Researcher: The target is a DJ-1/PfpI family protein from Legionella pneumophila: MPTSKKILMIVGDFNEDLEVYFPYQAMLMNNYLIDTVSPGKNKGDFIQTAVHDLDKPHLQSYTEKLGHLFPITADFSKITLKDYDALIIPGGRAAEYQRLNKDILAITRHFHETNKPIACICHGIQILAEALRNPVI

The starting binder is this 70-residue minibinder: SQDEDLRKFFKEFGQELRKIKQKHGDDEDKIFEDLEKAAEKLFKKYPSVKPYKPRILKAMKAIVVFVKIQ

This is the structural model for those sequences.
């Protein structure tokens, strides 16, 4: 039997809640396998999502409330990147620290360099931008 | 609740995505156009979801690139 395609989603505390739930459910409904991972977390752990406050449009930035606990489905330290066909990077405030994480950046570079699709949502693009930054020689 | 409406929205959207991919293959522009139409119907069905529309449309655009995987 042909193997199902596998999606890797890098998640973290204070990801925007719908930016995790929406792509996760969309992939499952389209018969993809999907794993969520986060540095320092194992299968059965959780991240804490956040919900963007919509009632303060006059502010130049935003406040947020806690969303839900979202499950980690695989051990970050044990993933085999070549087994995954695409990467999803949700947004929210998690991007602020995720873009500084060398392991997340290395994973992101793998998908770019192997020409596998990368979906960045909102602030998730900051991780891709940082991963592709040319080093100064 | 709003949470339950969001979950239903996302499930029904995923079902629509599968149908639209079957119709258009890997044509990202046509898939996105039909997904926007499907999303508009779902916003009418679940009015409590409408405040999240800008983020949902951005997330929808981001995942369309996956039409290139089987």
């Amino acid at each position: 039997m042909p193997t199902s395609k596998k999606i890797l989603m890098i998640v973290g505390d204070f990801n925007e809640d719908l930016e995790v739930y929406f792509p996760y459910q969309a992939m499952l409904m389209n018969n993809y396998l999907i794993d969520t991972v986060s540095p320092g977390k194992n299968k059965g752990d959780f991240i804490q999502t956040a919900v963007h406050d919509l009632d303060k449009p006059h502010l130049q930035s935003y406040t947020e409330k806690l969303g839900h606990l979202f499950p980690i489905t695989a051990d970050f330290s044990k993933i085999t990147l070549k087994d995954y066909d695409a990467l999803i990077i949700p947004g929210g405030r998690a991007a602020e620290y995720q873009r500084l994480n060398k392991d997340i950046l290395a994973i992101t570079r793998h998908f770019h360099e192997t020409n596998k699709p990368i979906a960045c949502i909102c602030h998730g693009i900051q991780i891709l931008a940082e991963a592709l930054r040319n080093p100064v020689i | 609740s709003q949470d339950e409406d969001l979950r239903k929205f996302f499930k029904e959207f995923g079902q629509e995505l599968r149908k639209i991919k079957q119709k258009h293959g890997d044509d990202e522009d046509k898939i996105f156009e039909d997904l926007e139409k499907a999303a508009e119907k779902l916003f009418k069905k679940y009015p409590s979801v409408k405040p999240y529309k800008p983020r949902i449309l951005k997330a929808m655009k981001a995942i369309v690139v996956f039409v290139k995987i089987q």

Where do they meet?

Modeller: Binder helices 1 and 3 lie against a helical stretch of the target that includes Leu18, Phe22, Met27 and Asn30. Helix 3 also reaches the target's strand residues Ile7, Ala86, Ile88 and Ile121, and loop residue Tyr32. Every structure and binding outcome here is computed rather than measured.

Researcher: How is predicted binding affected by Gln15→Leu with Ala59→Ile?

Modeller: Positively, and this variant becomes the running best. Ala59 touched target Phe22 and Ile121; the larger Ile also reaches Leu18, Glu19 and Pro23, probably filling spare room. Leu15 meets target Met29, as Gln did. Neither edit is tested alone.

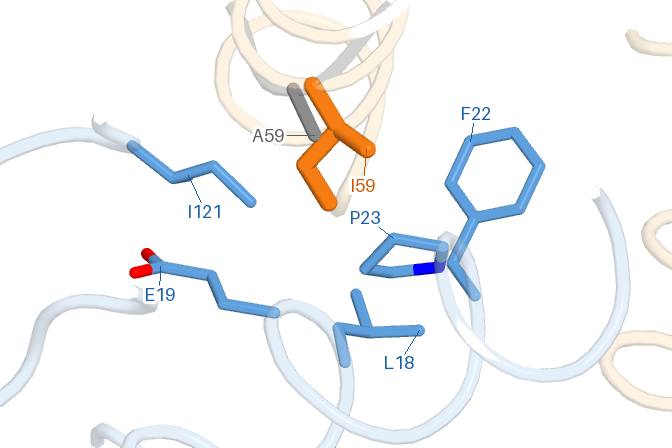
Ala59→Ile by target Leu18, Glu19, Phe22, Pro23 and Ile121, with the old side chain gray, the new orange and target residues blue. Here and below, any dashes link polar atoms that lie close in one sampled model; only those that persist from model to model count as bonds in the text.

Researcher: If we introduce Leu17→His, Ile56→Tyr, Lys58→Leu and Ile69→Glu, should we expect improvement?

Modeller: No, expect a steep decline, with no reliable placement of the binder. Ile69 lay against target Tyr32 and Pro117, where a charge may be unwelcome, but any of the edits could be responsible.

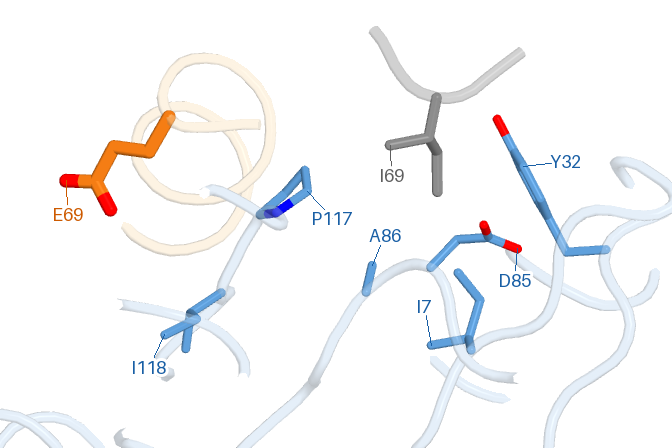
Ile69→Glu near target Tyr32 and Pro117, with the variant overlaid on the earlier pose.

Researcher: Do Arg18→Ile, Lys58→Phe, Ile59→Leu and Ile63→Met improve predicted recognition of the target?

Modeller: No, it worsens greatly, and the pose is uncertain. Arg18 hydrogen-bonded to target Met29's backbone, which an Ile side chain cannot do. Reshaping positions 59 and 63 might also spoil the fit against target Phe22 and Met27.

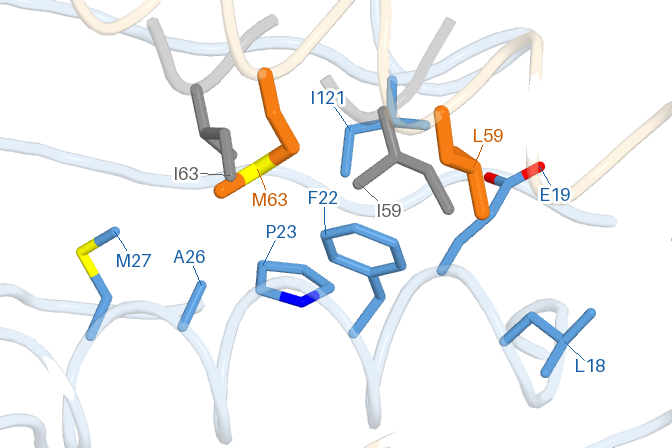
Ile59→Leu and Ile63→Met near target Phe22, Pro23, Met27 and Ile121.

Researcher: Is predicted binding impaired by Gly14→Asp with Gln70→Glu?

Modeller: Yes, severely. Gly14's backbone hydrogen-bonded to target Asn30. Asp instead contacts target Ala26 and Met29, and binder Arg18 also loses its bond to Asn30. A side chain here may disturb the close approach of the helices, although Glu70, now against target Tyr32, could contribute.

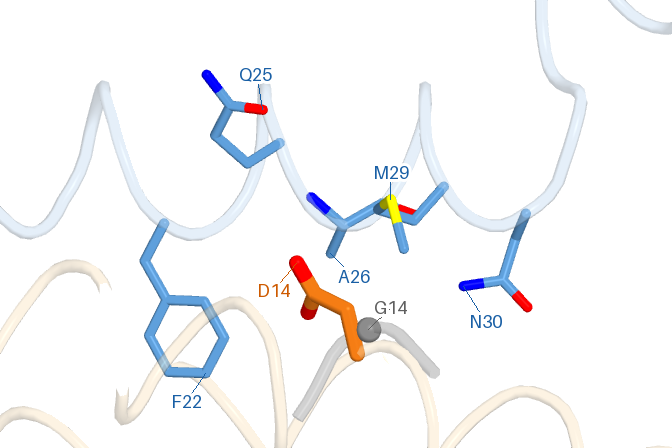
Gly14→Asp beside target Ala26, Met29 and Asn30.

Researcher: What do Gly14→Met and Ile59→Thr do to predicted binding?

Modeller: They weaken it sharply, leaving no trustworthy pose. Met plausibly crowds the approach to target Asn30, while Thr brings a smaller, polar group to the largely hydrophobic patch around target Phe22.

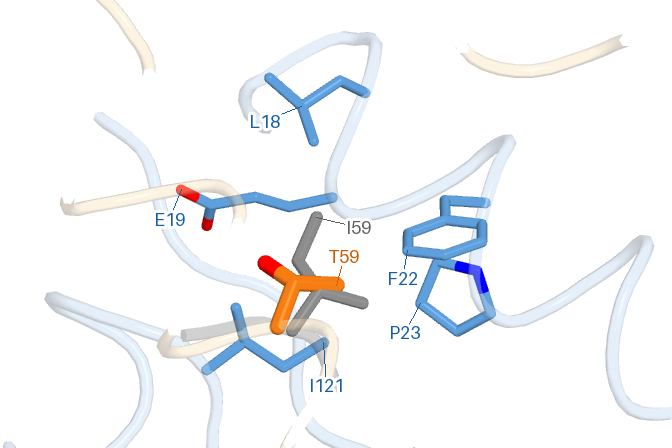
Ile59→Thr among target Leu18, Phe22, Pro23 and Ile121.

Researcher: Should we expect a better binder from Arg18→Asn, Pro51→Tyr, Ile59→Trp and Phe66→Tyr?

Modeller: No, expect a much poorer one, with its position unresolved. Trp may be too large for Ile59's space, Tyr66 adds a hydroxyl where Phe met target Ile7, Met27 and Ile88, and Asn18 lacks Arg's reach. These possibilities cannot be separated.

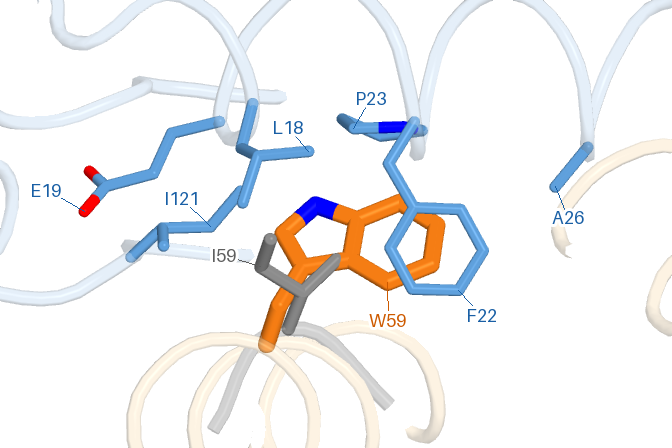
Ile59→Trp near target Phe22 and Ile121, with the variant overlaid on the earlier pose.

Researcher: Does Phe10→Glu confer better predicted recognition?

Modeller: Yes, and it is carried forward. Phe on helix 1 touched target Leu18 and Phe22; Glu lies along Tyr21, Phe22 and Gln25. Binder Arg7 gains a salt bridge to target Asp17, while binder Phe9 and Ile56 reach Phe22 and Leu18, respectively. Removing the ring may let its neighbours settle better.

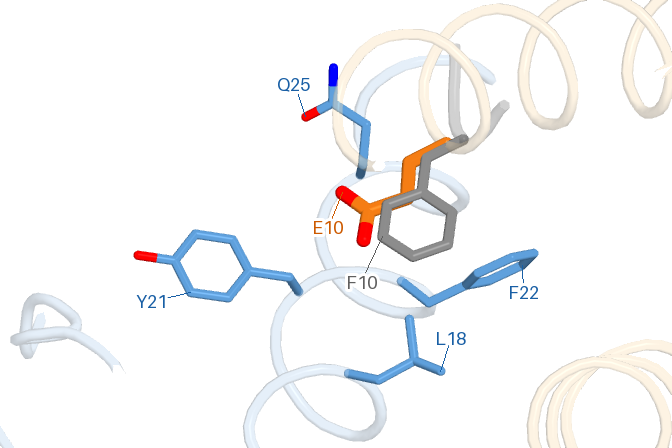
Phe10→Glu beside target Leu18, Tyr21, Phe22 and Gln25.

Researcher: Do Arg18→Asn, Lys21→Ser, Ile63→Phe and Gln70→Glu impair predicted binding?

Modeller: Yes, badly. Shortening positions 18 and 21 costs hydrogen bonds to target Met29, Asn30 and Tyr32. Phe63 trades target Met27 for Phe22, Pro23 and Ala26, and Glu70 meets target Lys5. The new contacts apparently fail to compensate.

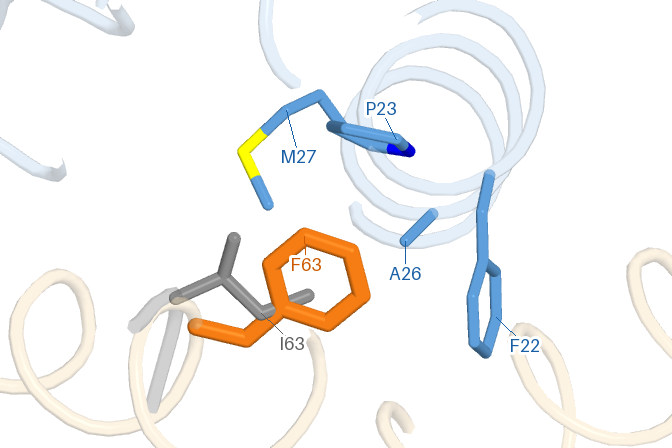
Ile63→Phe near target Phe22, Pro23, Ala26 and Met27.

Researcher: How does predicted binding respond to Glu10→Phe, Leu17→Ala, Ile56→Leu and Ile59→Asp?

Modeller: Very negatively, and no dependable pose emerges. The variant undoes the helpful edit at 10 and shortens the residue facing target Asn30. It also puts a negative charge where Ile59 met target Leu18, Phe22 and the acidic Glu19, which is probably costly.

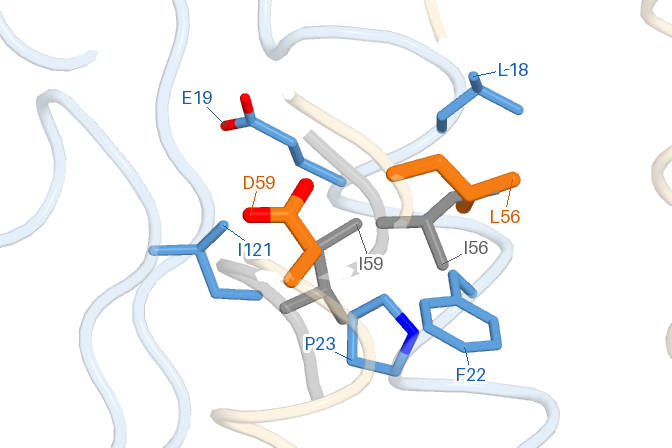
Ile59→Asp and Ile56→Leu near target Leu18, Glu19 and Phe22.

Researcher: If we introduce just Leu17→Asn, should the binder improve?

Modeller: No, expect a large decline. Leu rested against target Asn30, which the new Asn only grazes. Binder Gly14 and Arg18 lose their hydrogen bonds to Asn30, and Arg18 its bond to target Met29. Leu17 therefore seems to hold this part of helix 1 in place for its neighbours.

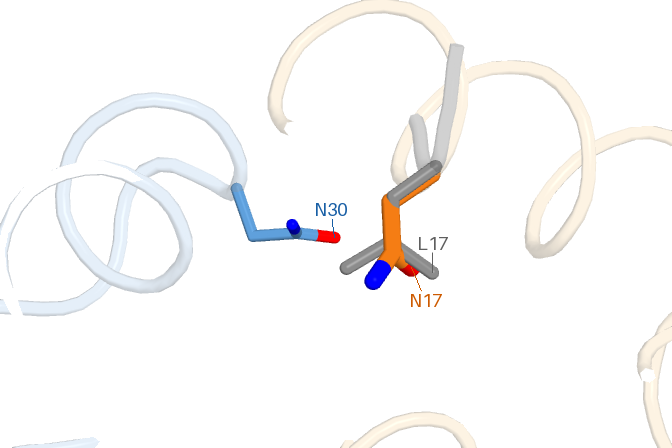
Leu17→Asn beside target Asn30.

Researcher: Do Glu10→Gly and Ile69→Leu improve predicted recognition?

Modeller: Yes, and both enter the running best. Ile69 touched target Lys5 and Pro117; Leu adds Tyr32, Asp85 and Ala86. Gly10 makes little contact, and binder Arg7 loses its salt bridge. Leu's shape may suit the end of helix 3, though the pair shares the credit.

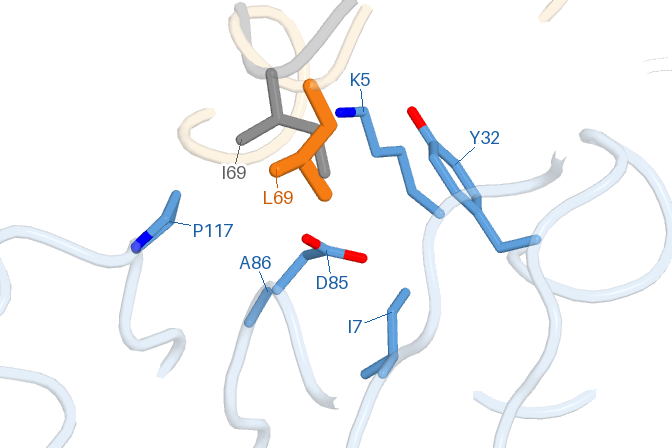
Ile69→Leu among target Lys5, Tyr32, Asp85, Ala86 and Pro117.

Researcher: Is predicted binding impaired by Gly10→Glu, Lys21→Met, Asp26→Thr and Phe66→Met?

Modeller: Not at all; it is enhanced, and all are kept. Met66 retains Phe's contacts with target Ile7, Met27, Ala86, Ile88 and Ala119, and exchanges Pro117 for side-chain contact with Tyr32. Its flexibility may suit this hydrophobic pocket. Met21 rests on Tyr32 where Lys hydrogen-bonded, Glu10 meets target Phe22, and loop residue Thr26 has no lasting target contact. No single edit can be credited.

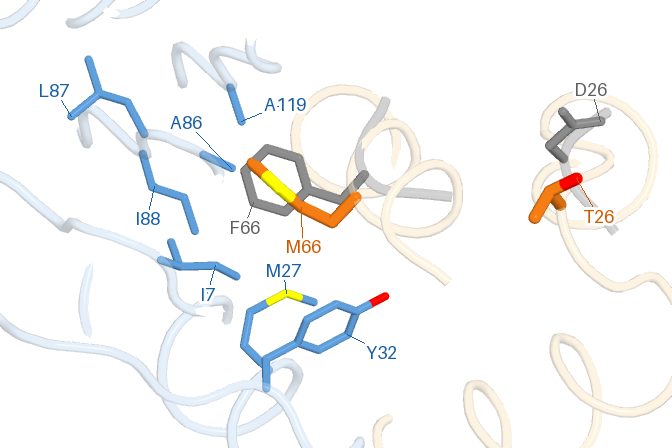
The variant with Phe66→Met and Asp26→Thr, showing target Ile7, Met27, Tyr32, Ile88 and Ala119.

Researcher: How is predicted binding affected by Phe13→Met with Gln70→Phe?

Modeller: It falls steeply. Met13 keeps target Phe22 but loses Ala26. Phe70 spreads over target Lys5, Ile7, Ala86 and Pro117, yet gives up Gln's hydrogen bond to Tyr32. Binder Arg55 also loses its salt bridge to target Glu19. Extra hydrophobic contact at the tail seems not to offset these losses.

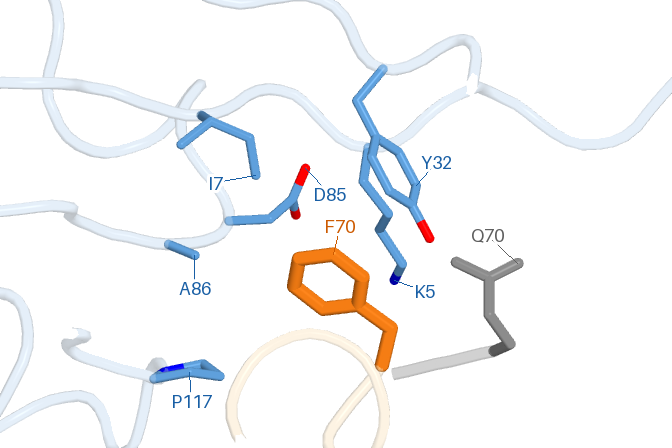
Gln70→Phe near target Lys5, Ile7, Tyr32 and Pro117, with the old binder overlaid on the new pose.

Researcher: Would we expect improvement from Arg55→Tyr and Val67→Ile?

Modeller: No, expect a major decline. Arg55 on helix 3 formed salt bridges with target Glu16 and Glu19, whereas uncharged Tyr meets only His52 and Cys122. Position 67 hardly reaches the target either way, so the lost charge pairing is the likelier cause.

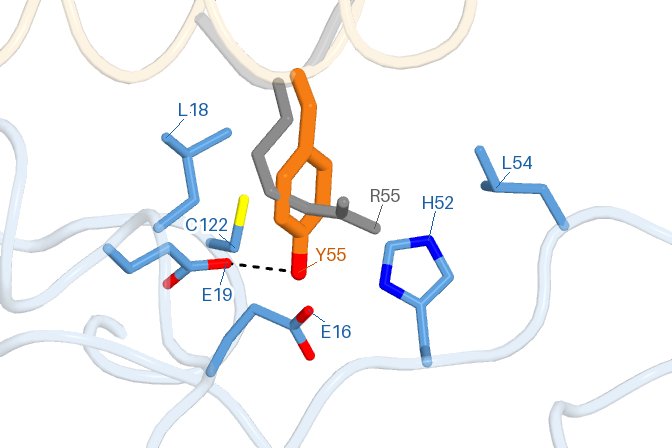
Arg55→Tyr near target Glu16, Glu19, His52 and Cys122.

Researcher: Do Glu10→Leu, Leu15→Val, Ile63→Val and Gln70→Tyr give better predicted recognition?

Modeller: No, far worse. Leu10 still meets target Phe22 and Val63 adds Met27, but the shorter Val15 nearly loses target Met29. Tyr70 abandons target Tyr32 for Met1, and binder Met21 loses Tyr32 too. Weaker contact around Met29 and Tyr32 could explain the drop.

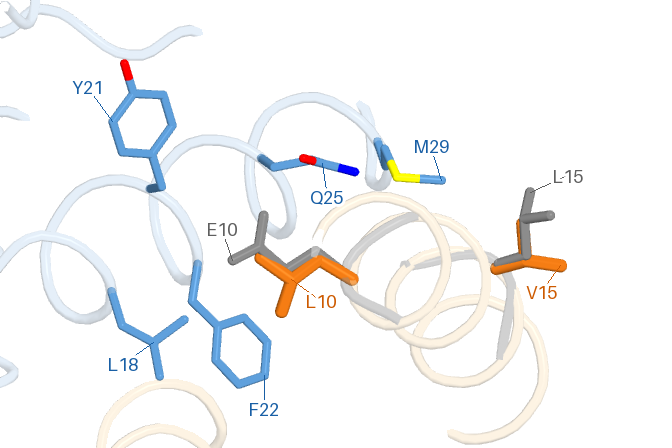
Glu10→Leu and Leu15→Val near target Phe22, Gln25 and Met29.

Researcher: Is predicted binding impaired by Tyr52→His with Ile56→Gln?

Modeller: Yes, heavily, and the binder cannot be placed with confidence. Tyr52 covered target Leu18 and Leu54, and Ile56 covered Leu18 and Phe22. More polar replacements probably suit that hydrophobic surface poorly.

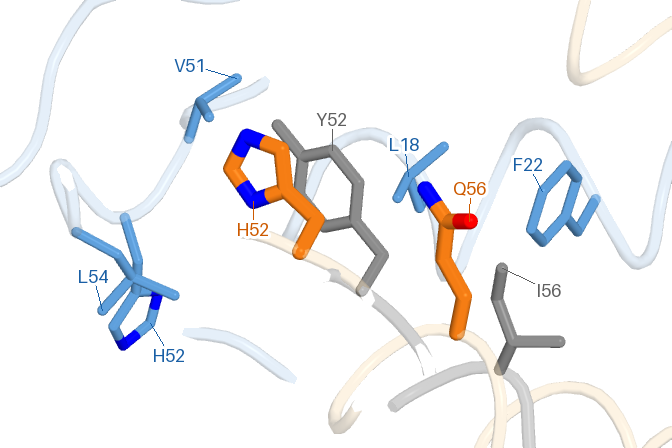
Tyr52→His and Ile56→Gln near target Leu18, Phe22 and Leu54.

Researcher: What happens to predicted binding with Phe9→Leu and Leu69→Phe?

Modeller: It drops a long way. Leu9 keeps target Phe22. Phe69 gains target Ile7 and Ala86, but binder Met66 loses Ile7, Met21 loses Tyr32 and Val65 loses Pro117. The ring may be displacing its neighbours, though the edit at 9 could also matter.

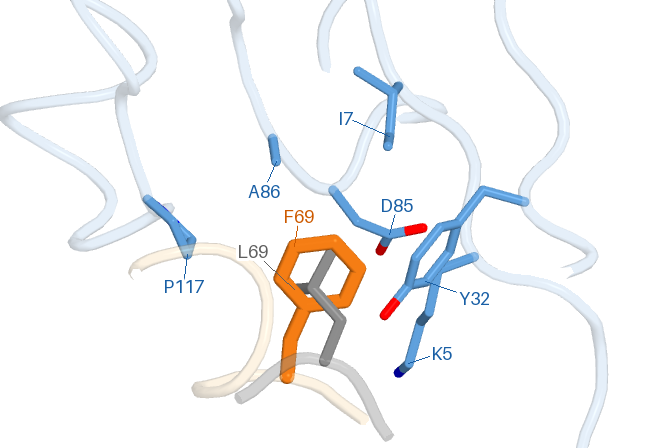
Leu69→Phe among target Lys5, Ile7, Tyr32, Ala86 and Pro117.

Researcher: If we introduce Leu6→Phe, Phe13→Tyr, Leu15→Gln and Tyr52→Gln, should we expect a gain?

Modeller: No, expect a large loss. Positions 6 and 15 keep their partners, but Tyr13 loses target Ala26 and Gln52 loses target Leu54. Binder Met21 and Gln70 also lose packing against target Tyr32. The cost may be spread across the interface.

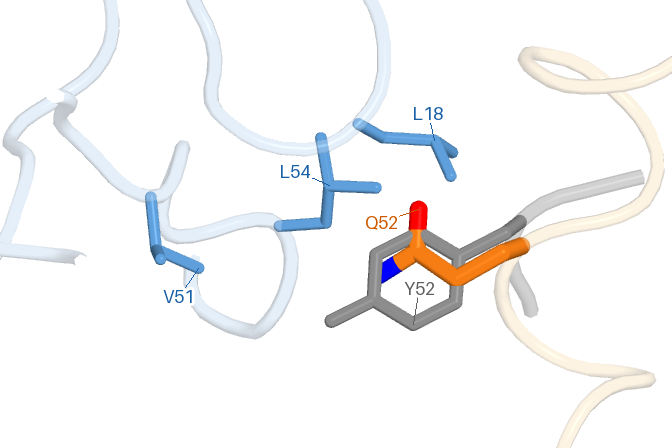
Tyr52→Gln near target Leu18, Val51 and Leu54.

Researcher: Do Asp3→His and Pro51→Gly improve predicted recognition?

Modeller: No, it worsens. His3 hydrogen-bonds to target His68, which Asp scarcely reached, and position 51 still only skims target Leu54. Binder Leu6, Phe13 and Val65 lose contacts while Ile63 and Leu69 gain some, so the contacts give no clear explanation.

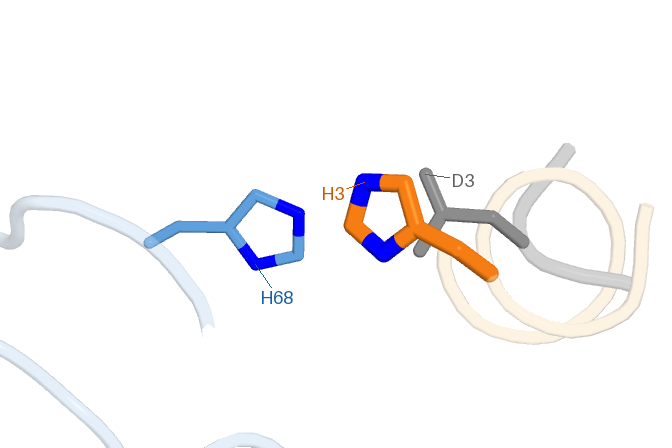
Asp3→His beside target His68.

Researcher: Which design comes out best overall?

Modeller: The one carrying Phe10→Glu, Gln15→Leu, Lys21→Met, Asp26→Thr, Ala59→Ile, Phe66→Met and Ile69→Leu. It is predicted to bind far better than the start, with a confidently modelled interface: SQDEDLRKFEKEFGLELRKIMQKHGTDEDKIFEDLEKAAEKLFKKYPSVKPYKPRILKIMKAIVVMVKLQ

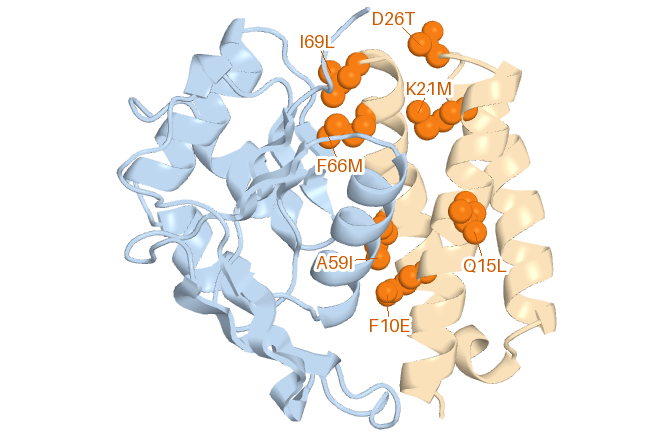
The final complex, with the target pale blue, the binder pale orange and side chains that differ from the start as orange spheres.

Researcher: So what does this target want from a binder?

Modeller: The predictions favor hydrophobic side chains of fitting size along helix 3: Tyr52, Ile56 and Ile59 over the target's Leu18 and Phe22 patch, Met66 in the pocket around target Ile7, Met27 and Ile88, and Leu69 by target Pro117. They also favor a positive Arg55 facing target Glu16 and Glu19.

On helix 1, they favor Phe13 against target Phe22 and Ala26, and Glu over Phe at 10. Gly14, Leu15, Leu17 and Arg18 make a close fit at target Met29 and Asn30, while binder Met21 and Gln70 hold target Tyr32.

They argue against a side chain at 14, polar replacements at 17, 52, 56 or 59, losing Arg at 18 or 55, and aromatic rings at 69 or 70. Only the preferences at 10 and 17 rest on single edits; the rest are inferred from combinations.